Scientist: How does the starting design sit? It is a nanobody against a predicted LysR-family transcriptional regulator from Desulfobacula.

Target: MTVIWAKNFKICTRNQKNDINHEEKTDKVKKGIQMKLKSIQLIVNDNGGIVMGTGRMIILESIERTNSINQTAKELKMSYKTAWSKIKSTQKNFGKPIVIADKKKGTKLTQDGKALLEQYRQLKKRCIKADDVIFEDIFSNQE

Starting design: EVQLVESGGGLVQAGGSLRLSCVASGIFATLEDMAWYRQPPGNERDWVATIFEDIIDYADSVKGRFTVSRDNAKNTLYLQMNSLEPEDTATYYCWDDDVDIWGQGTLVTVSS

Structure prediction before any mutation:
Amino acid sequence: MTVIWAKNFKICTRNQKNDINHEEKTDKVKKGIQMKLKSIQLIVNDNGGIVMGTGRMIILESIERTNSINQTAKELKMSYKTAWSKIKSTQKNFGKPIVIADKKKGTKLTQDGKALLEQYRQLKKRCIKADDVIFEDIFSNQE
Amino acid sequence: EVQLVESGGGLVQAGGSLRLSCVASGIFATLEDMAWYRQPPGNERDWVATIFEDIIDYADSVKGRFTVSRDNAKNTLYLQMNSLEPEDTATYYCWDDDVDIWGQGTLVTVSS
């Protein structure tokens, strides 16, 4: 039912403000051009609908913290309508409810919603760690 | 991989118009959950607009003057900017929320 992510490779650069500030270190030997792997996990269903990604993870994290779709929308700079539509899209693509709304108690993640969020966090953490090890192995021999 | 490239910036007189483009490439570049941000010189990035599926949200400062649209056949997100003011001067960025990727930006300068 749930299927599989995309992987990405990119060279990271700093914005100029941060570079200026850390130091000191414009010593010339900036270590040359540094390469950094950015590992991205998308969970999609059989129809290609996104079940989880960074943006949907952040929405669920905010709901878990605030118990409020309205507060989540404010924190993430979107309308209530958009926040709710992302939640409904996630529920549709996941195939189960991920939030429970209660007029008196606000909005909470369901047990399935909590599990999905935790599983995605674990997936992301483990994939990034593994990808970084592989990246270091392949690219550290470039000299 | 996903890559975003903005274009269409330039110098324009107050009251003028520009259309910015953001071309997306790569696997899962769907344009369904995108945003425009801008960074005025010497300031932090400010949110401009968000598009999710067919819902578009605008910052109050641009509502009625800016319009977001997309052309899925060209994998391109547009920002039509009308009635430009000097306060609209900024580097404009597109952003894909699902993969947390930013473009390199395009500079818009609005002269008095």

Colleague: All structures and outcomes here are computed, with no experimental check. Numbering runs sequentially along each chain, without an antibody scheme. The binder's CDR2 lies against the target's S79 and the helix spanning K81 to S89. CDR1's D33 and CDR3's D97 form salt bridges with target K86, and CDR3 also covers the target's I40, L42, I50 and T54 to R56.

Scientist: What does D57L in CDR2 do? The aspartate hydrogen-bonds to the target's T82 and to both the side chain and backbone of S79.

Colleague: Predicted binding is greatly reduced, and the binder has no reliable placement. Leucine's side chain cannot hydrogen-bond, so it probably leaves that polar site unsatisfied.

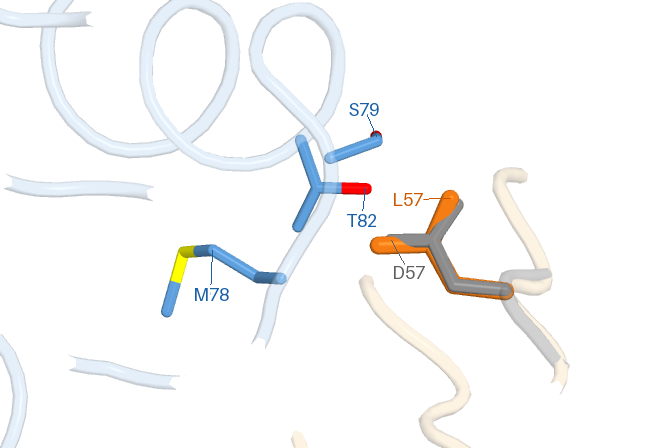
D57L by target M78, S79 and T82, designs overlaid, with the old side chain gray, the new one orange and the target's residues blue. Dashes in these pictures mark polar contacts in a single prediction; only those that persist from model to model count as bonds in the text.

Scientist: What about F28W, D33E and F52Y together? F28 grazes the target's W5 and L42, D33 pairs with K86, and F52 rests on S85, K86 and S89.

Colleague: That design has sharply reduced predicted binding and no dependable pose. All three side chains grow, so crowding is possible, but no single mutation can be blamed.

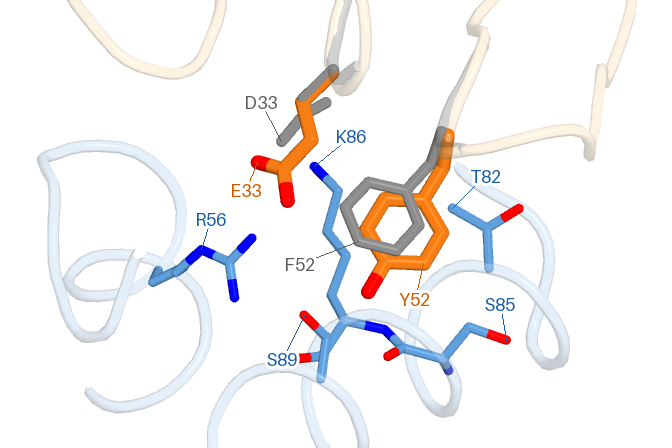
F52Y and D33E by target R56, S85, K86 and S89, designs overlaid.

Scientist: And A29G, V99H and D100W? A29 in CDR1 has no lasting contact. In CDR3, V99 lies on the target's I40 and L42, while D100 touches T54 and bonds to K38 through its backbone.

Colleague: Predicted binding is improved, making this the working design. W100 keeps the K38 bond and spreads over the target's T13, T54, G55 and I58. H99 meets target M1, and G29 stays uninvolved. The pose shifts, costing binder D97 and D98 their backbone bonds to G55 and T54. Burying the broad tryptophan ring may outweigh that, though the mutations are not separated.

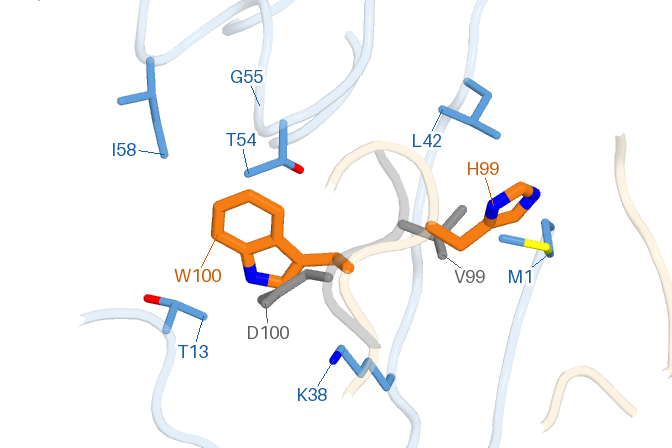
D100W and V99H by target M1, T13, K38, T54, G55 and I58, designs overlaid.

Scientist: How does F28Y fare? That phenylalanine now only brushes the target's M1.

Colleague: It gives improved predicted binding and is carried forward. The binder shifts, and Y28 settles against the target's V44, G48 and I50, hydrogen-bonding to the G48 backbone. The added hydroxyl likely anchors a previously loose ring on this greasy patch.

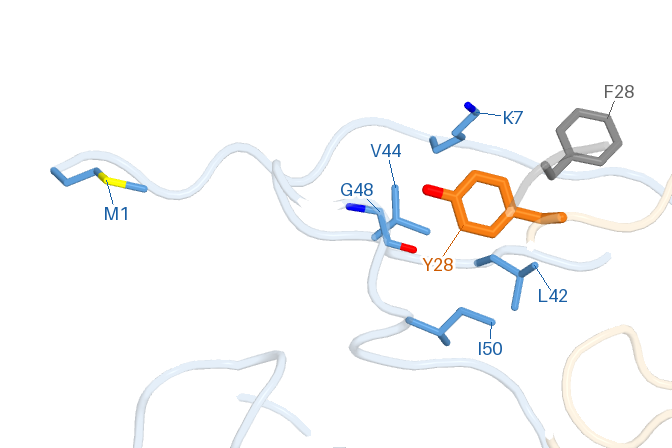
F28Y by target M1, V44, G48 and I50.

Scientist: What happens with D33E alone? The aspartate still forms its salt bridge with target K86.

Colleague: Predicted binding is strongly reduced, with no trustworthy pose. The charge is the same, so the extra methylene probably makes the side chain too long for this spot.

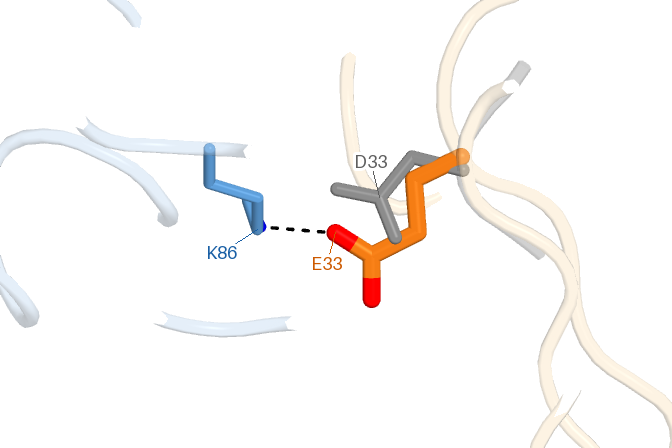
D33E by target K86.

Scientist: And D57S, replacing the aspartate bonded to target S79 and T82?

Colleague: The result is much reduced predicted binding. The binder moves, and serine only skims those residues. Being polar seems insufficient, as serine lacks aspartate's reach and charge.

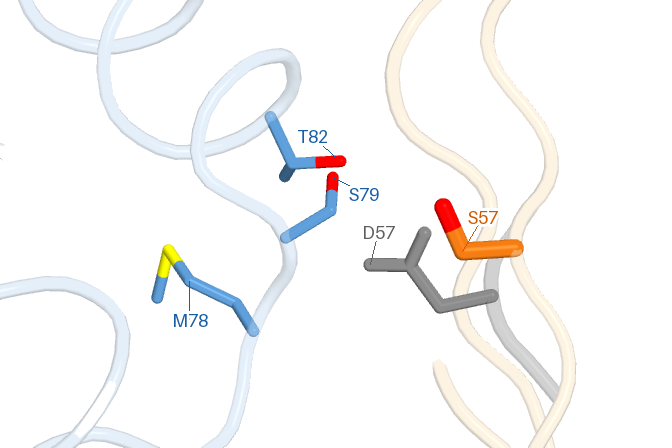
D57S by target M78, S79 and T82.

Scientist: Take I55S, D98Q and H99F. I55 in CDR2 leans on the target's K81, D98 touches I50 and pairs with R56, and H99 now rests on L42.

Colleague: Together they leave predicted binding greatly reduced. S55 loses contact, Q98 lies on L42 and I50 without the salt bridge, and F99 moves to I40. In the shifted pose, binder Y37, E44 and R45 reach target K77, but Y28 loses its patch. Any of these losses could contribute.

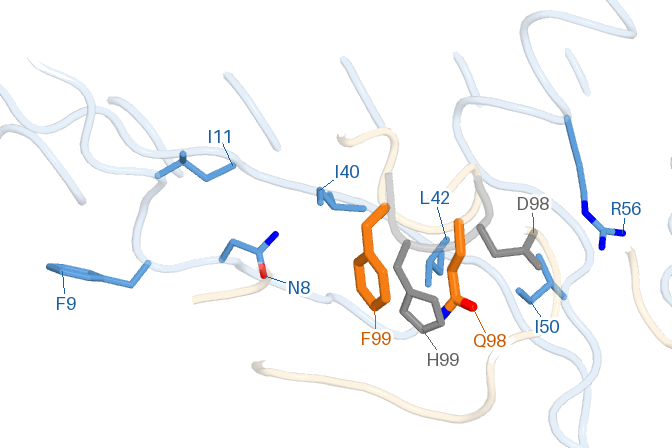
D98Q and H99F by target I40, L42, I50 and R56.

Scientist: What if only that histidine on target L42 changes, with H99M?

Colleague: Predicted binding is heavily reduced. Methionine just grazes the target's K10, K38 and I40. The binder repositions, its E44, T50 and F52 gaining contacts with K77, T82 and R56, while Y28 again comes off its patch. Histidine may support the pose that seats Y28.

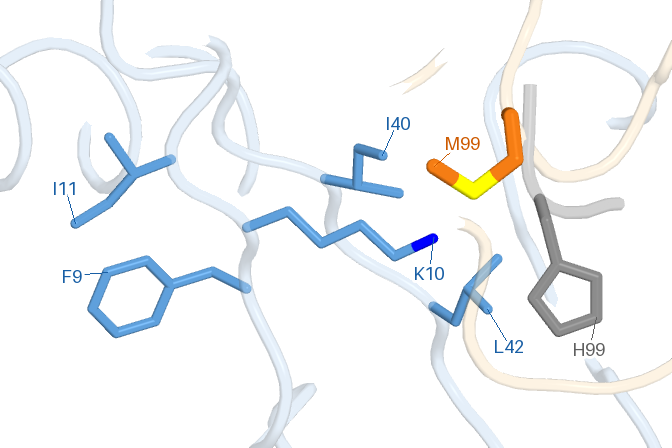
H99M by target K10, I40 and L42.

Scientist: What about W95Y in CDR3? The tryptophan has no steady contact with the target.

Colleague: Predicted binding is far reduced, and no clear pose emerges. Interface contacts don't explain it. The tryptophan may support the loop's shape.

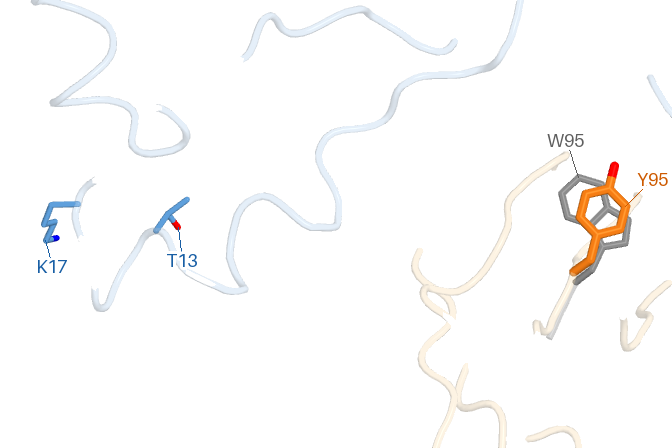
W95Y by target T13 and K17.

Scientist: And I55W with D98Y? I55 touches the target's K81, and D98 engages I50 and R56.

Colleague: This design shows greatly reduced predicted binding and no reliable placement. Added bulk or the missing charge opposite R56 could be responsible, but the pair hides which.

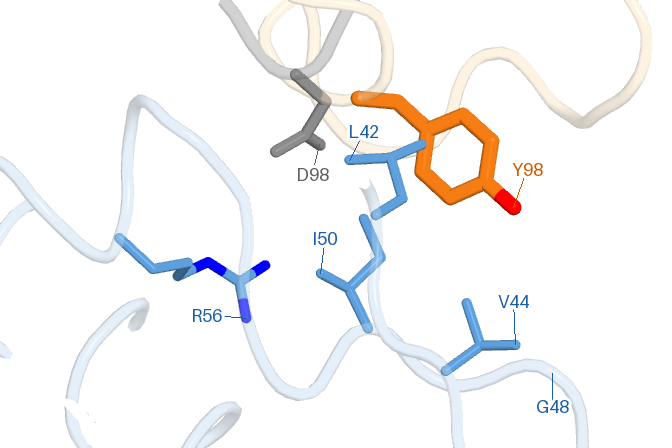
D98Y by target L42, V44, I50 and R56.

Scientist: How about Y28S, D33T and I101L? Y28 holds the target's V44, G48 and I50, D33 pairs with K86, and I101 in CDR3 no longer has a steady contact.

Colleague: Predicted binding is sharply reduced. T33 hydrogen-bonds to K86, but neither S28 nor L101 holds the target. The pose shifts, bringing binder E32 to I50 and R56. Losing the tyrosine anchor is a plausible cause, though it is not isolated.

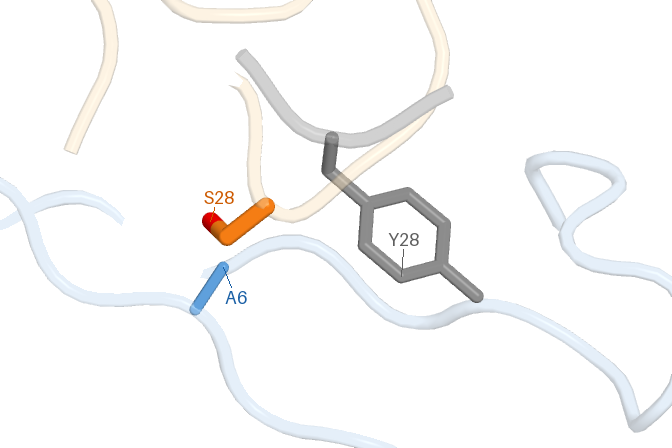
Y28S by target A6, designs overlaid.

Scientist: What does D57Y do to the aspartate's bonding site at target S79 and T82?

Colleague: It leaves predicted binding much reduced, without a credible pose. Tyrosine's hydroxyl sits at the end of a large ring, probably too far out to replace the carboxylate.

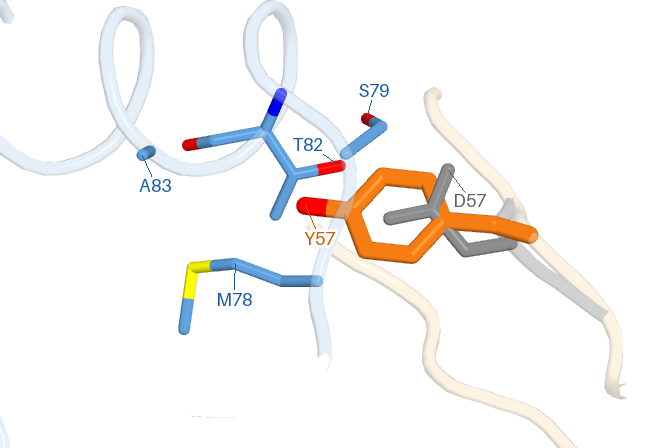
D57Y by target S79, T82 and A83, designs overlaid.

Scientist: And D33N with M34T in CDR1? D33 has the salt bridge to target K86, and M34 has no lasting target contact.

Colleague: Here predicted binding is improved, and this becomes the working design. N33 hydrogen-bonds to K86, while T34 stays off the target. As the pose shifts, the binder's framework W47 meets target K77 and its T50 bonds to that residue's backbone. Asparagine keeps aspartate's length, which may matter more here than charge, but either mutation could drive the gain.

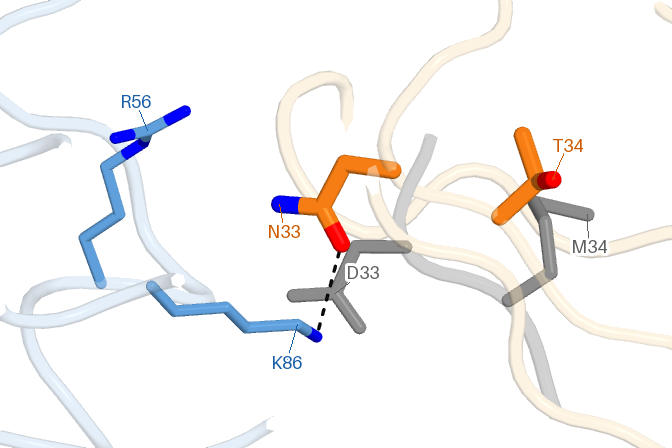
D33N and M34T by target R56 and K86.

Scientist: What about the same swap as D57N, where aspartate bonds to target S79 and T82?

Colleague: Predicted binding is greatly reduced, and the placement becomes unreliable. Asparagine is nearly the same size but turns an accepting oxygen into a donor group. The target's hydroxyls and backbone seem to need the carboxylate itself.

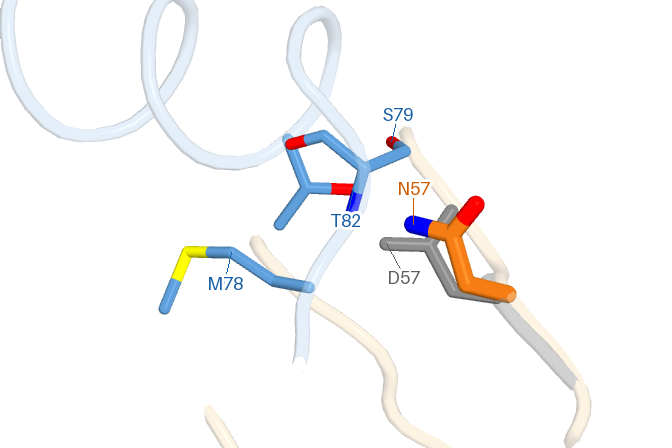
D57N by target M78, S79 and T82.

Scientist: And F52M? That CDR2 ring covers the target's S85, K86 and S89.

Colleague: Predicted binding is essentially unchanged, so the working design keeps F52. Methionine still covers S85 and K86. With a shift, binder E44, T50 and E53 gain contacts with target K77, T82 and S89. Meanwhile W47 and T50 let go of K77, and D57 loses its bond to the S79 backbone. These changes may roughly cancel.

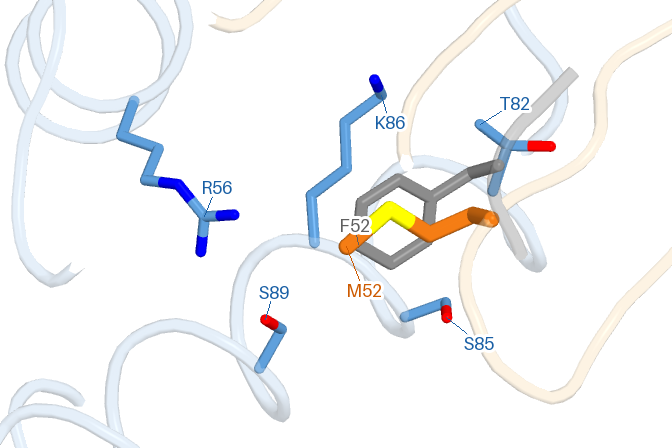
F52M by target T82, S85, K86 and S89.

Scientist: Which design is best overall?

Colleague: The one carrying F28Y, A29G, D33N, M34T, V99H and D100W. Its predicted binding is greatly improved over the start, though the modelled interface is only moderately certain.

Final design: EVQLVESGGGLVQAGGSLRLSCVASGIYGTLENTAWYRQPPGNERDWVATIFEDIIDYADSVKGRFTVSRDNAKNTLYLQMNSLEPEDTATYYCWDDDHWIWGQGTLVTVSS

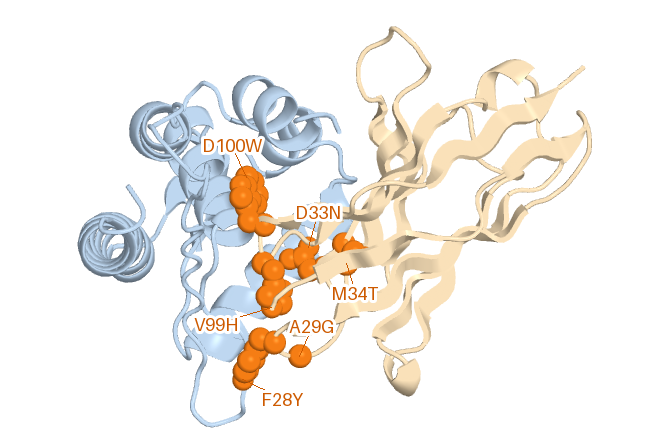
The whole final complex, with the target pale blue, the binder pale orange and side chains differing from the start as orange spheres.

Scientist: What does this target want from a binder?

Colleague: The predictions favor aspartate at binder position 57 for the target's S79 and T82, tyrosine at 28 for V44, G48 and I50, and a short polar side chain at 33 for K86. In CDR3 they favor W100 over T54, G55 and I58, H99 on L42, and acidic D97 and D98 opposite K86 and R56, although W100, D97 and D98 are never varied alone. Position 52 takes phenylalanine or methionine against the helix, alongside hydrophobic I55. They argue against replacing D57, lengthening position 33 to glutamate, putting methionine at 99, or assuming W95 is expendable because it makes no steady target contact.